The starting design is an antibody Fv that sits against strands and loops of Hfq, an RNA-binding protein from the Terrabacteria group.

Target: MKASYNIQDHFLNQLRKEMVPTTVFLVSGFQIRGVIKSFDNFTVIVESEGRQQLIYKHAISTFSPARNVTLYEPDAVEVTEG

Starting design: VH: EVQLQESGAELMKPGASVKISCKATGYSFTSTFSEWIKQRPGHSLEWIGEIWPNKGYTYYNEKVKGKVTFTADASSNTAYMQLSSLTSEDSAVYYCARKYQGKSYWGQGTTLTVSS VL: DIELTQSPATLSVTPGDSVSLSCRASQSVSINLHWYQQKSHESPRLLIKYRNRLQSGIPSRFSGSGSGTDFTLSINSVETEDFGVYFCQQTNELPITFGGGTKLDIK

Folding the sequences together gives this model.
Amino acid sequence: MKASYNIQDHFLNQLRKEMVPTTVFLVSGFQIRGVIKSFDNFTVIVESEGRQQLIYKHAISTFSPARNVTLYEPDAVEVTEG
Amino acid sequence: EVQLQESGAELMKPGASVKISCKATGYSFTSTFSEWIKQRPGHSLEWIGEIWPNKGYTYYNEKVKGKVTFTADASSNTAYMQLSSLTSEDSAVYYCARKYQGKSYWGQGTTLTVSS
Amino acid sequence: DIELTQSPATLSVTPGDSVSLSCRASQSVSINLHWYQQKSHESPRLLIKYRNRLQSGIPSRFSGSGSGTDFTLSINSVETEDFGVYFCQQTNELPITFGGGTKLDIK
Repeated sequence: MKASYNIQDHFLNQLRKEMVPTTVFLVSGFQIRGVIKSFDNFTVIVESEGRQQLIYKHAISTFSPARNVTLYEPDAVEVTEG
Repeated sequence: EVQLQESGAELMKPGASVKISCKATGYSFTSTFSEWIKQRPGHSLEWIGEIWPNKGYTYYNEKVKGKVTFTADASSNTAYMQLSSLTSEDSAVYYCARKYQGKSYWGQGTTLTVSS
Repeated sequence: DIELTQSPATLSVTPGDSVSLSCRASQSVSINLHWYQQKSHESPRLLIKYRNRLQSGIPSRFSGSGSGTDFTLSINSVETEDFGVYFCQQTNELPITFGGGTKLDIK
């Protein structure tokens, strides 16, 4: 059931916890600039322009944060436990 | 309703510093970012950058690196832009802008005149 | 930086004429192009976002089209209140950039 490391979950959770301004690129071509509020396996809630939108992950192509976030590297998981 | 009120016009000497304010009313200040735009007479609009008030994250246009500093005060719903080492090239109207619930709001503009 | 080139620089028309204003991007901005109107001594006003989404309170005589690098703002039957300068803006990538503007003058 539980994976030892999930890159997607760690990335999204850092964006949420640090409230990093993020551009969400939709497969439709729209861009939403906001902050990740929450997510689950299928959805992401983004707050943008003072309102929230629930976006299904299959409609998203890329998350582009305004600044890099700290992640556990794959090598770091093997070496440092992370 | 939602309004952005900028500080008044400034007449400054070269080499000085100035701080322009933008006070927001009618919405939650921390739920949106604040943008700054410069317009020199006879020129187009130039995006200076933005500040995200929650954590104070900033992004500056590379053209203004080292010239401009953004800050924000959530308790007073006010964003600030400081310009340093003023020159005549800094003479312009400066707008603050925000997007909120599908609409775009702009301050009335702050005219900065730098003269020797 | 993405450069936006607007043409013509000035457009002189009689009220009642229909006009089209061009904005061309140096690289694709997908649909992330917006149009502003600025009248003398006023702040810019958002007219259209995402190439063709008309903003609340903007007359239906305004419309927009395009994608990628070529975009058009159209005004069907210009009215005297429409004179001013029109700017396109891209938000596809930072830094956000504006076009040089098209001035719409009365003939």

All structures and binding outcomes here are computational estimates, not measurements. Numbering is sequential along each chain. Binder residues are marked VH or VL, and unmarked residues belong to Hfq.

In CDR-H2, VH Trp52 and VH Tyr57 cover a largely hydrophobic patch around Val20, Pro21 and Val35, while VH Glu50 forms a salt bridge with Arg33. The CDR-H3 backbone hydrogen-bonds to Glu49, and VL meets the strand running from Gly29 to Gln31. Each variant is made from the best design so far, called the parent, and compared with it.

## Variant 1: Two aromatics and a leucine

What happens on changing VH tryptophan 52 to phenylalanine, VH tyrosine 100 to asparagine and VL leucine 94 to lysine?

The variant is more likely to bind, by the model, and becomes the parent. VH Phe52 gives up Arg33 and Gly34 but keeps Pro21 and Val35, suggesting that a smaller ring suffices there. VH Asn100 only brushes Gly50, where the tyrosine rested, but neighbouring VH Gln101 gains a hydrogen bond to that glycine's backbone. VL Lys94 brings a potentially repulsive charge near Arg33. No single mutation can take the credit.

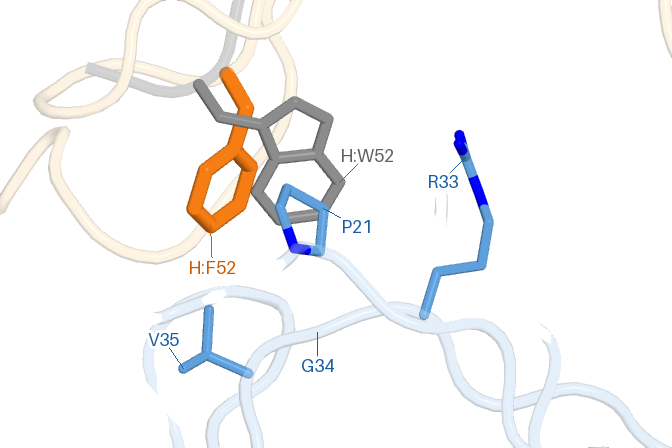
VH tryptophan 52 (gray) to phenylalanine (orange), with Hfq Pro21, Arg33, Gly34 and Val35 in blue. Throughout, dashed lines are the polar contacts of just the one model drawn; some don't hold up in repeat predictions, and the text doesn't count them.

## Variant 2: The interface edge

What about VH phenylalanine 29 to histidine, VL serine 30 to leucine and VL arginine 51 to alanine?

Together they are predicted to be harmful, so the parent stays. VH His29 just reaches Glu47, VL Leu30 grazes Gly29 as the serine did, and VL position 51 has no lasting contact either way. These contacts do not explain the decline.

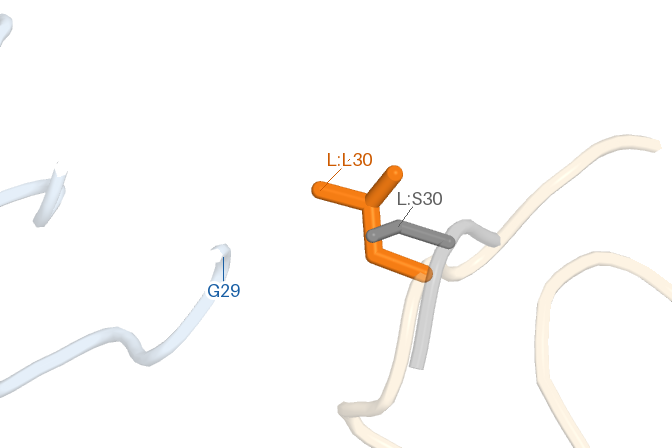
VL serine 30 to leucine, beside Hfq Gly29.

## Variant 3: Three loops

How does the design respond to VH serine 31 to asparagine, VH tyrosine 57 to isoleucine and VL isoleucine 31 to proline?

It is about as likely to bind, by the model, and the parent is kept. VH Asn31 preserves a hydrogen bond to Glu47 but loses the backbone bond to Glu49. VH Ile57 touches Pro21 and Arg67 in addition to Ala66. VL Pro31 still lies against Gly29 and Phe30, although VL Tyr50 loses its hydrogen bond to the Gln31 backbone. Gains and losses may cancel.

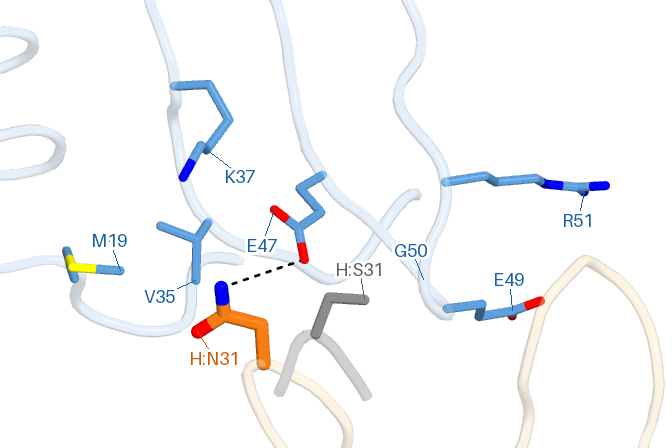
VH serine 31 to asparagine, near Hfq Val35, Glu47 and Glu49.

## Variant 4: Histidine and proline

What follows from VH phenylalanine 29 to histidine with VL isoleucine 31 to proline?

The pair is predicted to be harmless but no improvement, and is not kept. VH His29 gains contact with Gly50, and VL Pro31 retains Gly29 and Phe30. The bond from VL Tyr50 to the Gln31 backbone disappears again, perhaps offsetting the gain.

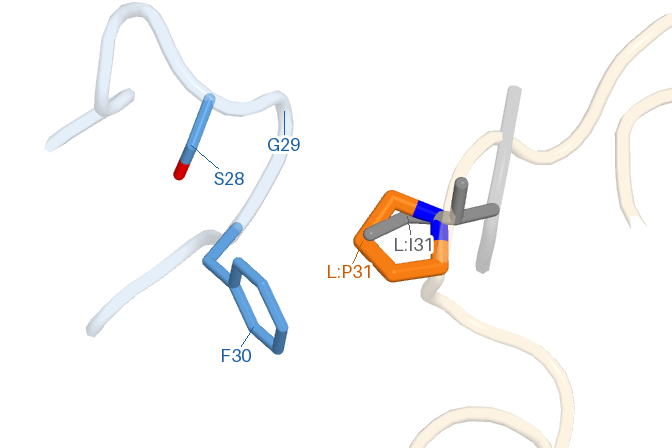
VL isoleucine 31 to proline, beside Hfq Ser28, Gly29 and Phe30.

## Variant 5: A charge in CDR-L2

What does VL arginine 53 to valine do alone?

It is predicted to be helpful and is carried forward. The arginine lay against Phe30, which the valine hardly reaches, so tighter local packing is an unlikely cause. Removing a long, charged side chain beside a hydrophobic ring may help. Across the interface, VH Tyr57 also shifts from Ala66 to Val20 and Arg67, hydrogen-bonding to the latter.

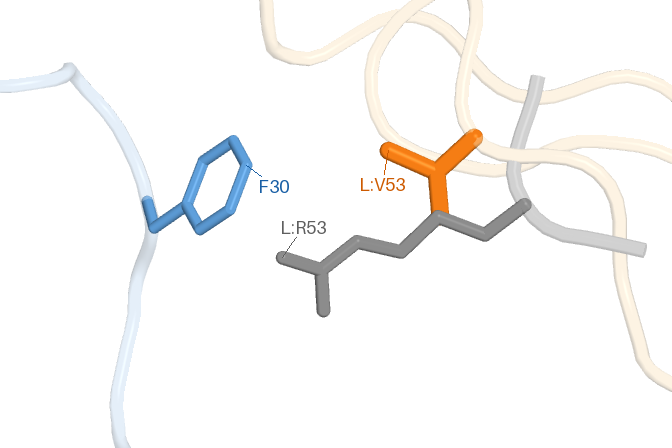
VL arginine 53 to valine, beside Hfq Phe30.

## Variant 6: A pair revisited

How do VH phenylalanine 29 to histidine and VL isoleucine 31 to proline fare in this parent?

Here they make binding less likely, by the model, and are dropped. Their own contacts match those in variant 4, but VL Asn32, VL Tyr50 and VL Thr91 all lose hydrogen bonds to Gln31. New bonds from VL to Gly29 and Gln31 apparently do not compensate. Tolerance in one parent need not transfer to another.

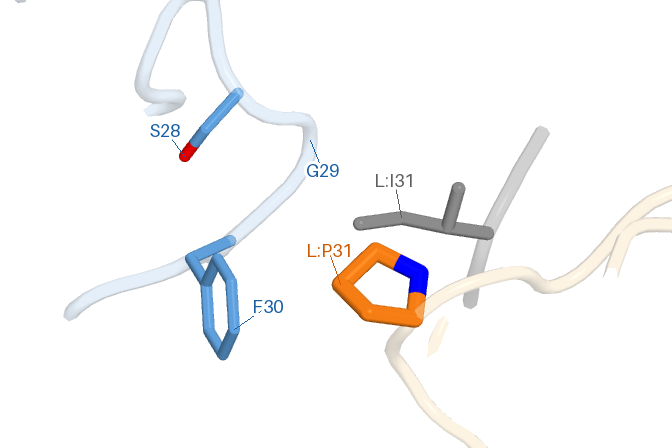
VL isoleucine 31 to proline, with Hfq Ser28, Gly29 and Phe30.

## Variant 7: CDR-H2

What is the effect of VH lysine 55 to phenylalanine plus VH tyrosine 57 to glutamate?

The variant is far less likely to bind, by the model, and is set aside. It cannot be placed reliably on Hfq, so its contacts are unknown. In the parent, VH Lys55 touches Met19 and VH Tyr57 covers Val20, Pro21 and Arg67. A carboxylate may suit that largely nonpolar surface poorly, though either mutation could be responsible.

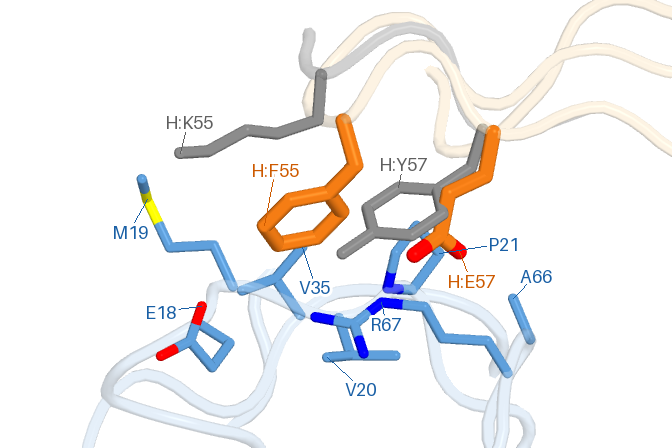
VH tyrosine 57 to glutamate and VH lysine 55 to phenylalanine, laid onto the parent's pose near Hfq Met19, Val20, Pro21 and Arg67.

## Variant 8: Opposite charges

What if the mutations are VH tyrosine 57 to aspartate and VH glycine 102 to arginine?

They are predicted to be very harmful, and the parent stands. No dependable binding arrangement emerges. An acid again replaces the ring over Pro21, and arginine may crowd the place where the VH Gly102 backbone bonded to Glu49. The two effects cannot be separated.

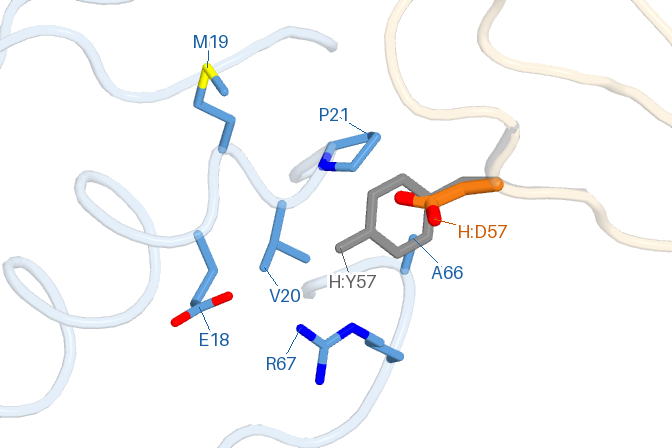
VH tyrosine 57 to aspartate, laid onto the parent's pose near Hfq Val20, Pro21 and Arg67.

## Variant 9: Both chains

Where do VH phenylalanine 33 to tyrosine, VH tyrosine 57 to valine and VL threonine 91 to asparagine lead?

By the model, binding becomes much less likely, so none is kept. The Fv's position is again uncertain. VH Phe33 had rested on Pro21 and Arg33, and the VL Thr91 backbone had bonded to Gln31. Either contact may be disturbed, and valine, though hydrophobic, may be too short to replace VH Tyr57.

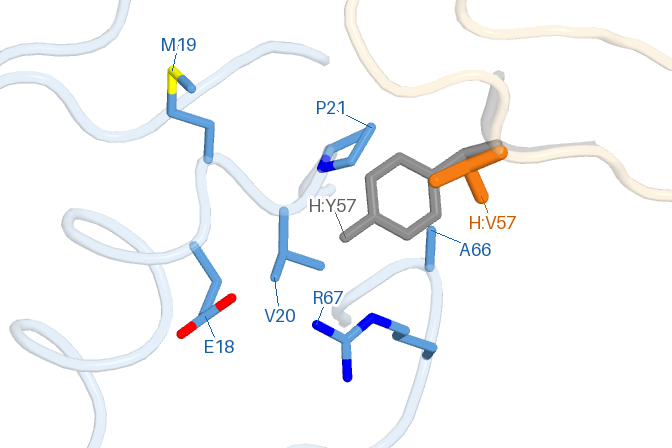
VH tyrosine 57 to valine, laid onto the parent's pose near Hfq Val20, Pro21 and Arg67.

## Variant 10: A serine in CDR-H1

How does VH serine 31 to asparagine fare alone?

The mutation is predicted to be harmful and is discarded. Serine fitted against Glu47 and Ser48 and made a backbone hydrogen bond with Glu49. Asparagine only skims the two glutamates, apparently losing that close fit without replacing it.

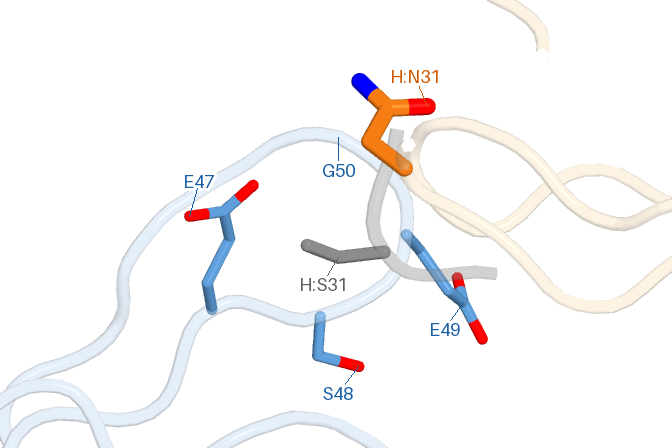
VH serine 31 to asparagine, beside Hfq Glu47, Ser48 and Glu49.

## Variant 11: Two arginines

What comes of VH serine 31 to arginine with VL asparagine 32 to arginine?

This variant is more likely to bind, by the model, and takes over as parent. VH Arg31 loses the backbone bond to Glu49 but reaches Met19 and forms a salt bridge with Glu47, despite nearby Lys37. VL Arg32 trades a hydrogen bond to Gln31 for one to the Gly29 backbone and lies along Phe25, Gly29 and Gln31. Long side chains with polar tips seem to suit these sites, though their separate contributions are unclear.

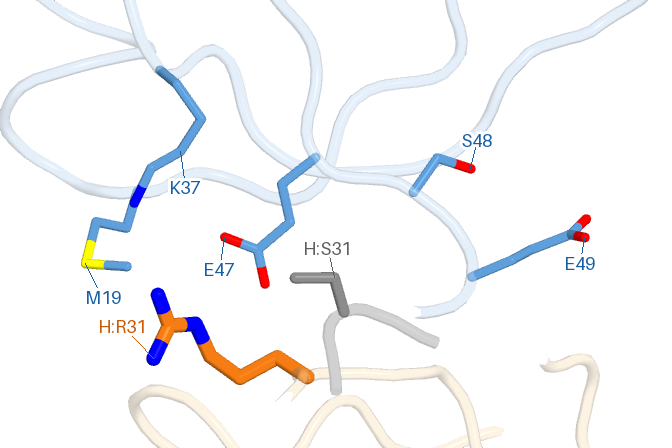
VH serine 31 to arginine, near Hfq Met19, Lys37 and Glu47.

## Variant 12: Valine and proline

What results from VH threonine 32 to valine and VL isoleucine 31 to proline?

The combination is predicted to be very harmful and is dropped. VH Val32 still touches Glu49 but offers that acidic residue no hydroxyl. VL Pro31 keeps Gly29 and loses Phe30, while VH Thr30 leaves Gly50. These modest changes do not fully explain so large a decline.

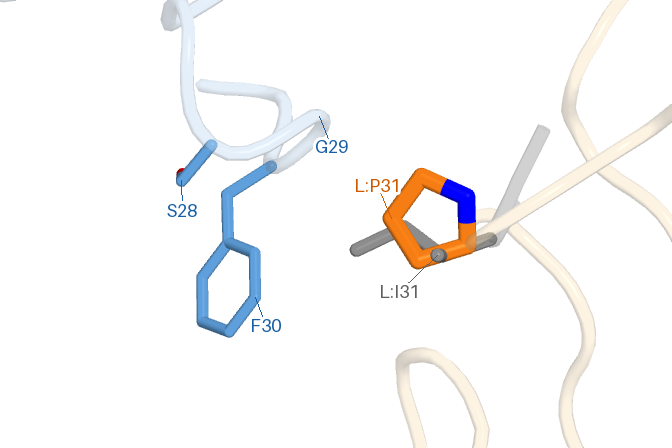
VL isoleucine 31 to proline, near Hfq Ser28, Gly29 and Phe30.

## Variant 13: An arginine in CDR-H1

What does VH arginine 31 to asparagine change?

It is predicted to be harmless, with no gain, so the arginine stays. A hydrogen bond to Glu47 replaces the salt bridge, and both the Met19 contact and the charge near Lys37 go. The salt bridge thus looks dispensable, suggesting that VL Arg32 supplied much of the gain in variant 11.

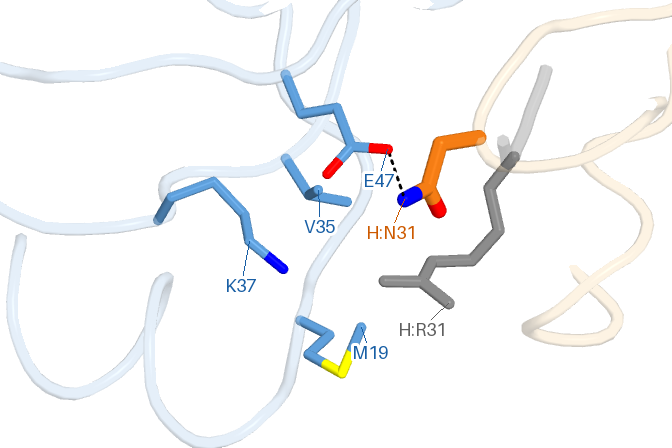
VH arginine 31 to asparagine, near Hfq Met19, Lys37 and Glu47.

## Variant 14: Isoleucine and proline

How does this parent take VH tyrosine 57 to isoleucine with VL isoleucine 31 to proline?

The result is far less likely to bind, by the model, and is not kept. With no reliable complex to inspect, one inference is that the hold around Arg67 and Phe30 weakens at once. Both mutations were tolerated in variant 3, so their cost appears to depend on the surrounding sequence.

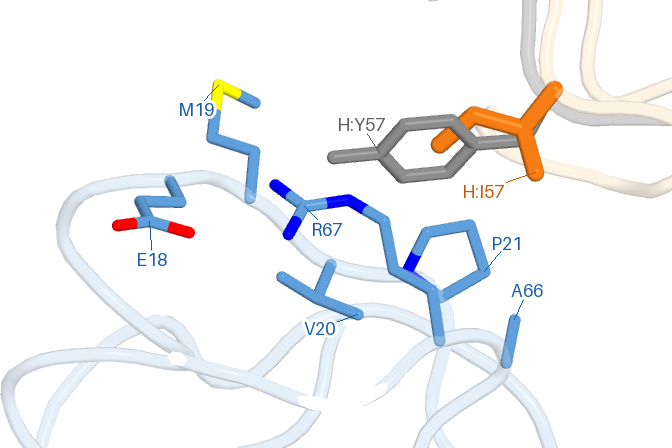
VH tyrosine 57 to isoleucine, laid onto the parent's pose near Hfq Val20, Pro21 and Arg67.

## Variant 15: Position 31 in each chain

What happens when VH arginine 31 to asparagine joins VL isoleucine 31 to proline?

The pairing is predicted to be harmful, and the parent remains. VH Asn31 hydrogen-bonds to Glu47, as in variant 13, while VL Pro31 loses Phe30. Since the asparagine alone was neutral, the proline is the likely cause, perhaps because its compact ring lacks isoleucine's reach here.

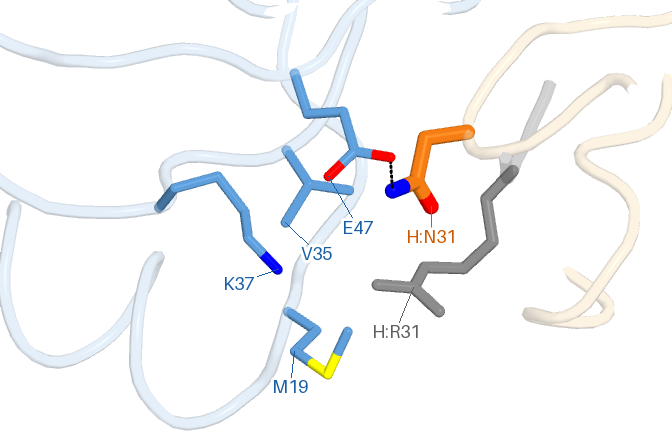
VH arginine 31 to asparagine, with Hfq Met19, Val35, Lys37 and Glu47.

## The resulting design

Variant 11 is the best overall. By the model, it is far more likely to bind than the starting design, and its interface is confidently predicted. It carries VH Arg31, VH Phe52, VH Asn100, VL Arg32, VL Val53 and VL Lys94.

Final design: VH: EVQLQESGAELMKPGASVKISCKATGYSFTRTFSEWIKQRPGHSLEWIGEIFPNKGYTYYNEKVKGKVTFTADASSNTAYMQLSSLTSEDSAVYYCARKNQGKSYWGQGTTLTVSS VL: DIELTQSPATLSVTPGDSVSLSCRASQSVSIRLHWYQQKSHESPRLLIKYRNVLQSGIPSRFSGSGSGTDFTLSINSVETEDFGVYFCQQTNEKPITFGGGTKLDIK

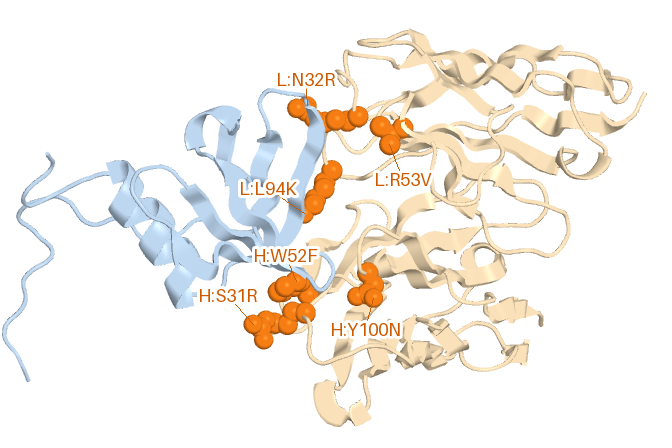
The final complex, with Hfq pale blue, the Fv pale orange and side chains that differ from the start as orange spheres.

The predictions favor aromatic side chains at VH positions 33, 52 and 57 over the Val20, Pro21 and Val35 patch, with acidic VH Glu50 facing Arg33. Glu47 takes a hydrogen-bond donor at VH position 31, where arginine or asparagine serves in the final design, and the CDR-H3 backbone holds Glu49 and Gly50. Around Gly29 to Gln31, they favor hydrophobic VL Ile31, long VL Arg32 and small, uncharged VL Val53, with hydrogen bonds from VL Tyr50 and VL Thr91.

They argue against proline at VL position 31, which never appeared in an improved variant, and against acidic or smaller side chains at VH position 57, although those were only tried alongside other mutations.